The starting design is a 91-residue helical minibinder, set against a bacterial protein with an HxlR-type helix-turn-helix domain. Every structure and binding effect described here is a computational prediction, not a measurement.

Target sequence: MLNSDYSGENCSVARALEVVGERWTLLIIRDLLSGPHRFAELQRKLGIAKNVLTVRLQKLVDEGIVEKIPYTGARDWNDYRLTRKGKDLFPVLNALMAWGDRYAAPPGGPPLIFEHECGHAAGQRVVCAYCGDDIVPRTIRFVPGPGATASRAPN

Starting binder: SEEELLEIARDFRDNPEDYEEENINSKEFDEADEAFDKLFKKAAKGLGYSVEDVEAADKAFEENPDDEEAIDLFDEKDDPIYDALFDMLKQ

The predicted pose of the binder on its target:
């Protein structure tokens, strides 16, 4: 690898974690996968302090992961729902849940199942889009991408 | 002071991971949460809400989170107040 120092804070995983790497953020997204929610519904489901929830939701709105949908009726409120950008995180959440079910499950087993329409738990396999082979750590190598630089900028 | 509260609240907004680790009951988290509560009340007054009414709606929801009237009142008041609070932080 000619330009091997590309793994630092500038990698796409690190940048994704700046957006979704907070404890509550992925749990909010998980709950929104089932459809729009009101603020009170999210707070009730998560048991999160309201000031923490509002900060997390505002960040997700600012990042274009969640959108506010105003409802006007006898009383007014907002529904929060995932954008397409937000829904694209489902494979990440499904993989995290599978990891958690395997290595961190409570004594009674997995408390939540994502059931696929085929009737089974939604297992997933990670395969190469070009050859169809499984992607596992020993089958990949790290190479510089088009965003790689010769220097490390401070951040 | 108000400027001190705004600085604490902005740090909480921008660096939430610094406030949620194993120290969720830490002094730093409690200060940030209290700063947000004070700014929330200020934003509520600026919008013409009675702080007592907002606190009563919050308490009613906390005590009975499945009650639809409590949910409706909580969301109706808190949504616009938080919007105003975030506008204060954007200066």

The binder's first two helices gather around the target's Asn51, Val52 and Val55. Its long fourth helix lays aromatic side chains against the target's Phe39, Ala40 and Thr54, while its acidic residues pair with the target's Arg38, Lys50, Lys68 and Arg75. Each round makes one edit to the parent sequence, the best design so far.

## Round 1: Tyr82Trp

Tyr82, in the binder's fourth helix, rests against the target's Lys50 and Thr54 and hydrogen-bonds to its Asn51. When Tyr82Trp is introduced, predicted binding is greatly weakened. No reliable placement of the binder emerges, perhaps because tryptophan cannot reproduce tyrosine's fit and hydroxyl bond. Tyrosine stays.

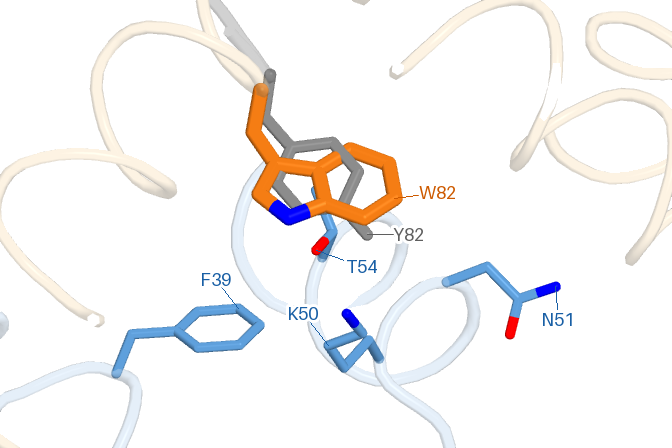
Tyr82Trp beside the target's Phe39, Lys50, Asn51 and Thr54, with the old side chain gray, the new one orange and target residues blue. Each close-up shows one of several predicted models, with close polar atoms joined by dashes; a bond that most other predictions lack is treated as absent in the text.

## Round 2: Phe36Met

Phe36, in the second helix, leans on the target's Asn51 and Val55. With Phe36Met, the modelled complex is tighter. Methionine touches only Asn51, and the binder's Asp79 gains a hydrogen bond to the target's Tyr80. A flexible chain may settle here more easily than a rigid ring. Met36 joins the parent sequence.

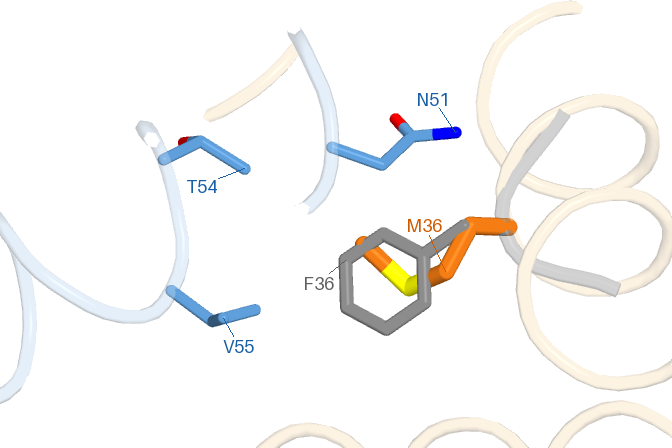
Phe36Met near the target's Asn51, Thr54 and Val55.

## Round 3: Asp75His

Asp75, in the fourth helix, forms a salt bridge with the target's Arg38 and sits against its Ala40, hydrogen-bonding to the backbone. Compared with the parent sequence, Asp75His is predicted to bind worse. Histidine touches the target's Arg38, Phe39, Ala40 and Trp77, but the binder shifts and both polar links vanish, which probably outweighs the added packing. The edit is dropped.

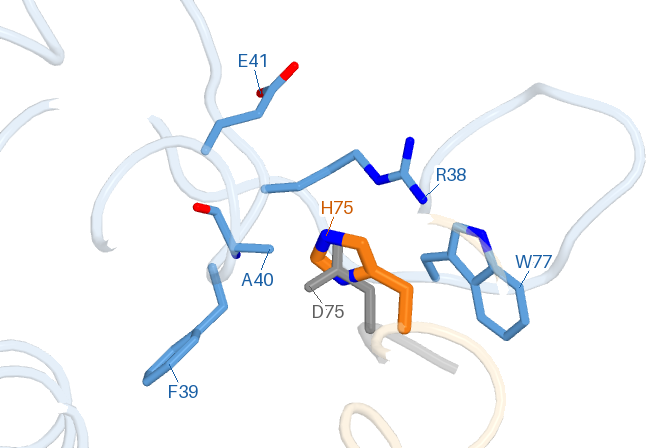
Asp75His among the target's Arg38, Phe39, Ala40 and Trp77.

## Round 4: Asp33Glu

Asp33, in the second helix, hydrogen-bonds to the target's Asn51 through both side chain and backbone. The binder bearing Asp33Glu is expected to stick about as well as the parent sequence. The backbone bond goes, but glutamate still bonds to Asn51, which seems sufficient. Aspartate is retained.

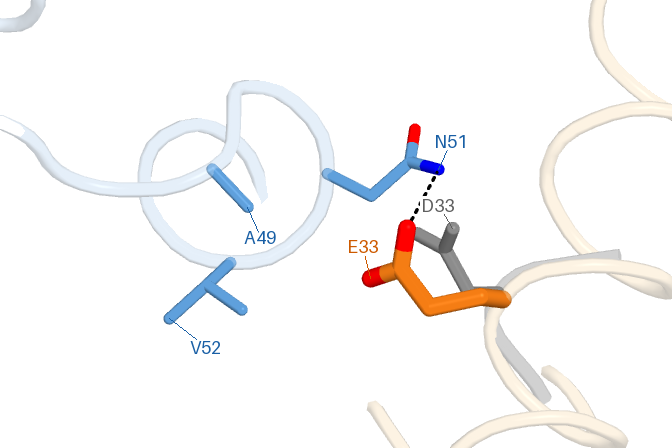
Asp33Glu beside the target's Ala49, Asn51 and Val52.

## Round 5: Asp33Leu

The same aspartate, partner to the target's Asn51, now becomes leucine. With Asp33Leu in place, computed binding is weakened. Leucine only grazes the target's Asn51 and Val52, and the binder's Phe12 and Asp37 also lose hold of Asn51. The position apparently needs a hydrogen-bonding side chain, so Asp33 remains.

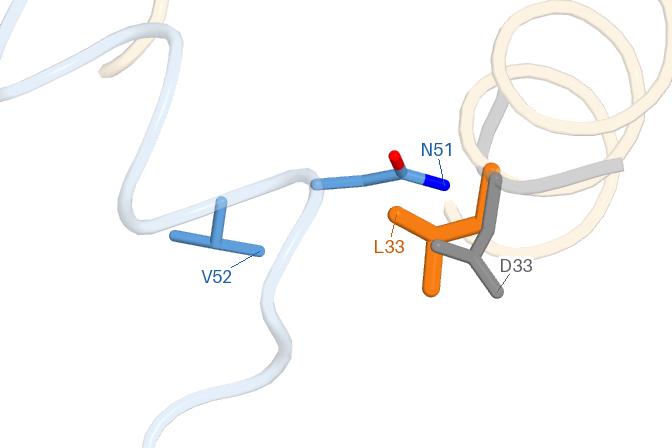
Asp33Leu beside the target's Asn51 and Val52.

## Round 6: Phe86Asn

Phe86, late in the fourth helix, covers the target's Thr54, Val55 and Gln58. When Phe86Asn is introduced, the predicted complex is tighter. Asparagine hydrogen-bonds to Thr54 and still touches Gln58, while the binder's Glu68 gains a salt bridge to the target's Arg38. This partly polar patch may prefer a bonding partner to a hydrophobic cover. Asn86 is carried forward.

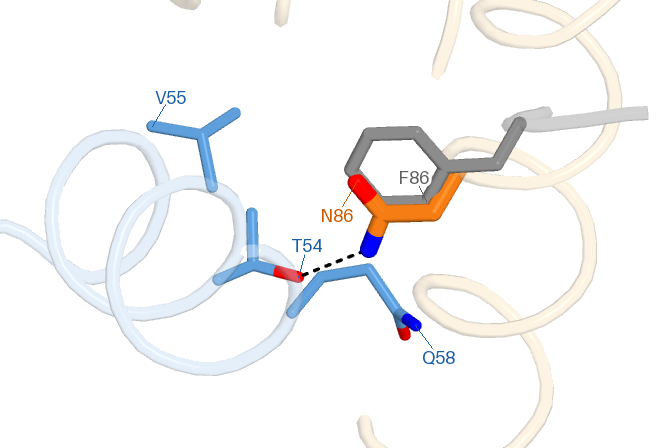
Phe86Asn facing the target's Thr54, Val55 and Gln58.

## Round 7: Phe40Tyr

Phe40, in the binder's second helix, just brushes the target's Lys50. Against the parent sequence, Phe40Tyr comes out worse in predicted binding. Tyrosine is equally peripheral, so its own contacts explain little. Indirect changes may matter: the binder's Lys77 nears the like-charged Lys50, and its Glu68 bridge disappears. Phenylalanine stays.

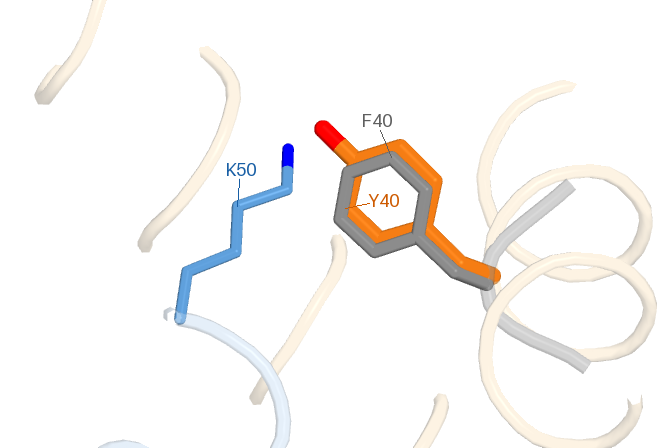
Phe40Tyr near the target's Lys50.

## Round 8: Asp33Glu

Asp33, hydrogen-bonded to the target's Asn51, is again lengthened, now alongside Asn86. The binder carrying Asp33Glu is predicted to hold on about as well as the parent sequence. Glutamate once more bonds to Asn51, suggesting that either acid serves. The edit is not adopted.

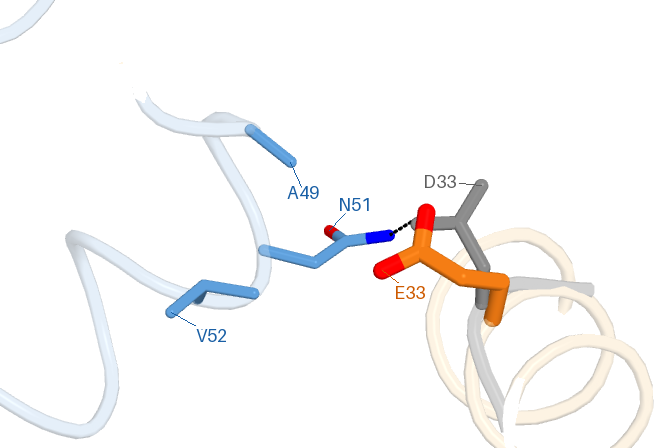
Asp33Glu with the target's Ala49, Asn51 and Val52.

## Round 9: Tyr82Glu

The binder's Tyr82 now touches the target's Phe39, Lys50 and Thr54 and bonds to its Asn51. Introducing Tyr82Glu weakens modelled binding. Glutamate reaches only Thr54, hydrogen-bonding to it, while the binder's Asn86 loses its own bond there. Taken with the tryptophan result, this suggests that tyrosine's particular shape and hydroxyl matter. Tyr82 is kept.

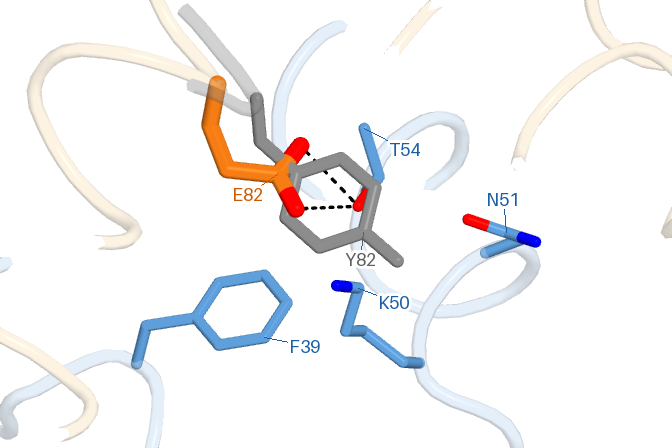
Tyr82Glu among the target's Phe39, Lys50, Asn51 and Thr54.

## Round 10: Asp75Tyr

The binder's Asp75 links to the target's Arg38 and Ala40 backbone, and now also touches its Trp77. With Asp75Tyr, the computed complex is much weaker. Tyrosine bonds instead to the backbone of the target's Phe39 and Asn78, and the binder's Glu68 and Asp72 also lose their bridges to Arg38. As with histidine, a ring seems a poor substitute for a compact acid. The edit is discarded.

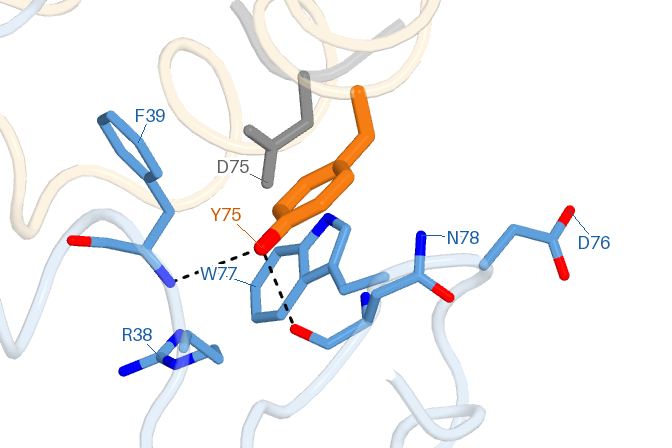
Asp75Tyr near the target's Arg38, Phe39, Trp77 and Asn78, with the old binder laid onto the new pose.

## Round 11: Pro16Ile

Pro16, in the loop after the first helix, touches the target's Glu22 and Arg56. Pro16Ile and the parent sequence are roughly equivalent in predicted binding. Isoleucine keeps Arg56 and trades Glu22 for the target's Val52 and Val55, an apparently even exchange. Proline stays.

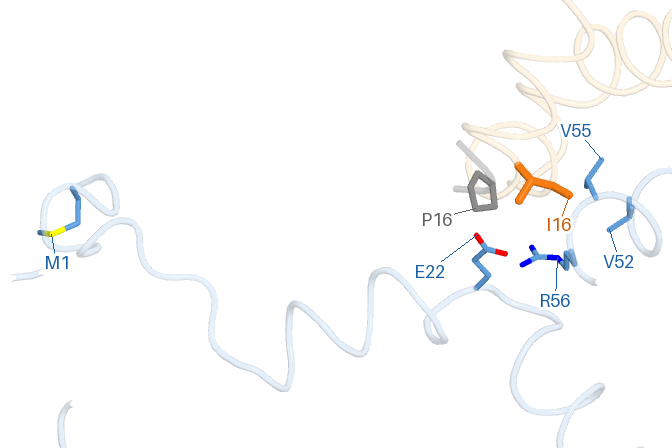
Pro16Ile near the target's Glu22, Val52, Val55 and Arg56.

## Round 12: Asp72Glu

Asp72, in the fourth helix, pairs with the target's Arg38 and rests on its Trp77. The binder bearing Asp72Glu is expected to stick less well than the parent sequence. Glutamate keeps Trp77 but switches to the target's Arg75. The charge is unchanged, so the shorter reach toward Arg38 probably matters. Asp72 is retained.

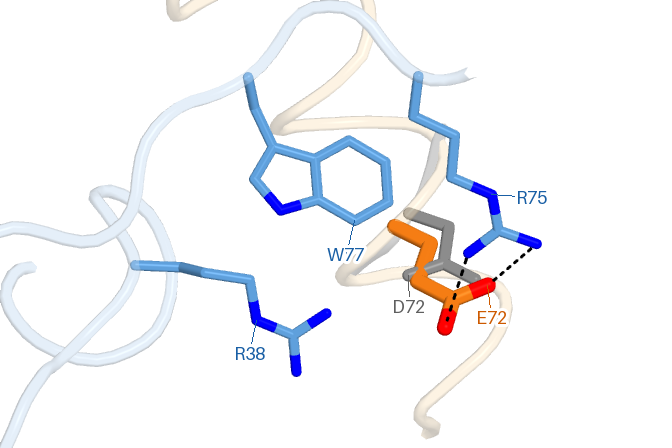
Asp72Glu among the target's Arg38, Arg75 and Trp77.

## Round 13: Asp78Asn

Asp78, midway along the fourth helix, makes a salt bridge with the target's Lys50. When Asp78Asn is introduced, predicted binding improves. Asparagine holds Lys50 through a neutral hydrogen bond. The contacts alone do not explain the gain, though removing a charge may ease repulsion on this very acidic helix. The edit enters the parent sequence.

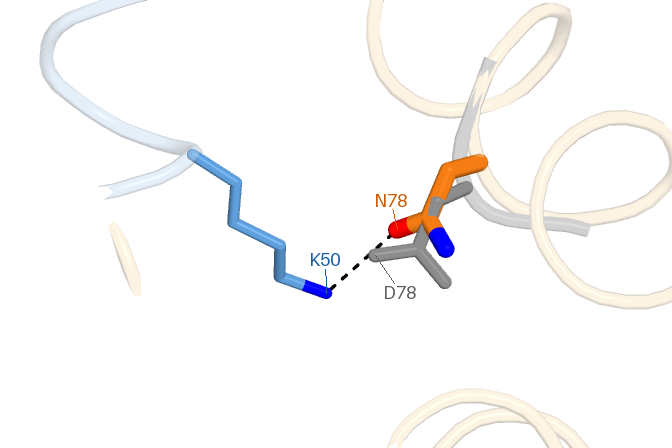
Asp78Asn beside the target's Lys50.

## Round 14: Asn15His

Asn15, in the binder's first loop, has no lasting contact with the target. With Asn15His, the modelled complex is about as tight as before. Histidine finds no consistent partner either, which likely explains the indifference. Asparagine stays.

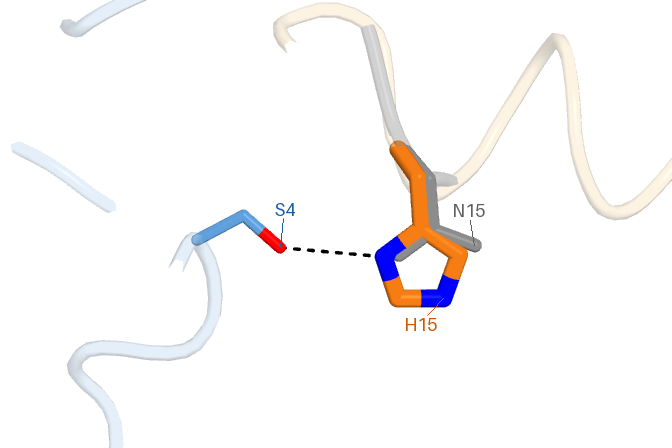
Asn15His near the target's Ser4.

## Round 15: Lys90His

Lys90, at the end of the fourth helix, forms a salt bridge with the target's Asp62. Relative to the parent sequence, Lys90His is predicted to bind about equally. Histidine hydrogen-bonds to Asp62 and touches the target's Gln58, plausibly making up for the lost bridge. Lysine is kept.

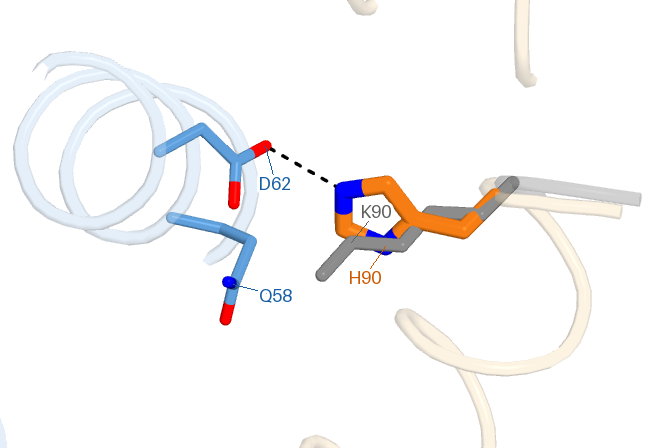
Lys90His beside the target's Gln58 and Asp62.

## Round 16: Glu17Gln

Glu17, in the binder's first loop, touches the target's Ser4. The binder with Glu17Gln is expected to stick much as the parent sequence does. Glutamine makes no persistent contact, suggesting that the touch on Ser4 contributes little. The edit is left out.

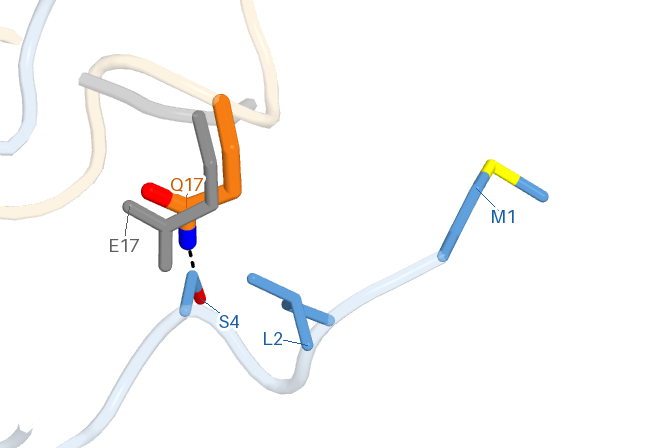
Glu17Gln near the target's Met1, Leu2 and Ser4.

## Round 17: Phe74Gln

Phe74, in the fourth helix, lies against the target's Phe39 and Ala40. Introducing Phe74Gln sharply weakens predicted binding. Glutamine only skims the target's Ala40 and Gln43. The binder's Asn78 also releases the target's Lys50, and Tyr82 loses the target's Asn51 and Thr54. The ring probably anchors this whole stretch of helix, and it stays.

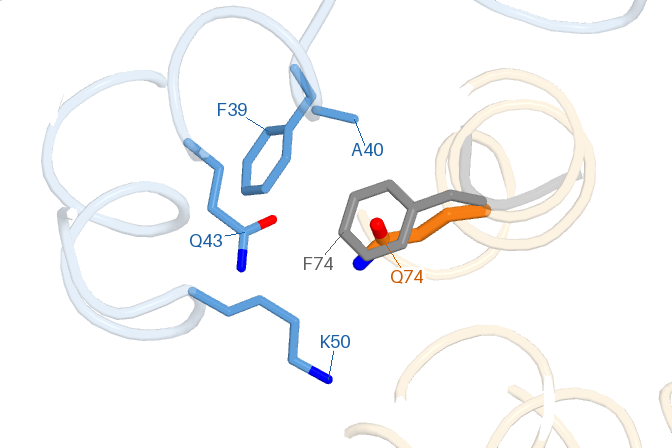
Phe74Gln among the target's Phe39, Ala40, Gln43 and Lys50.

## What this target wants

The best design combines Phe36Met, Phe86Asn and Asp78Asn. It is predicted to bind far better than the starting design, with a confidently modelled interface.

Final binder: SEEELLEIARDFRDNPEDYEEENINSKEFDEADEAMDKLFKKAAKGLGYSVEDVEAADKAFEENPDDEEAIDLFDEKNDPIYDALNDMLKQ

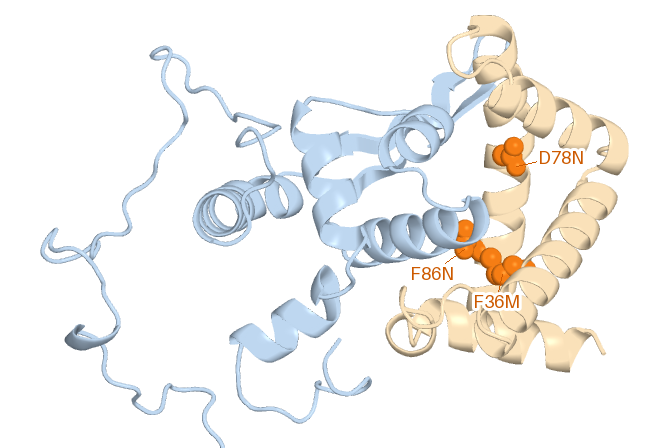
The final complex, with the target pale blue, the binder pale orange and the changed side chains as orange spheres.

The predictions favor an interface carried by the binder's fourth helix. They call for Phe74 against the target's Phe39 and Ala40, and for Tyr82 spanning the target's Phe39, Lys50, Asn51 and Thr54. Short aspartates at binder positions 72 and 75 suit the target's Arg38, while neutral asparagines at 78 and 86 suit its Lys50 and Thr54. Around the target's Asn51, they favor flexible methionine at binder position 36 and either acid at 33. Binder positions 15, 16, 17 and 90 tolerate the substitutions tried.

The changes to avoid, by the same predictions, are rings at binder position 75, a longer acid at 72, leucine at 33, tyrosine at 40, glutamine at 74, and tryptophan or glutamate at 82.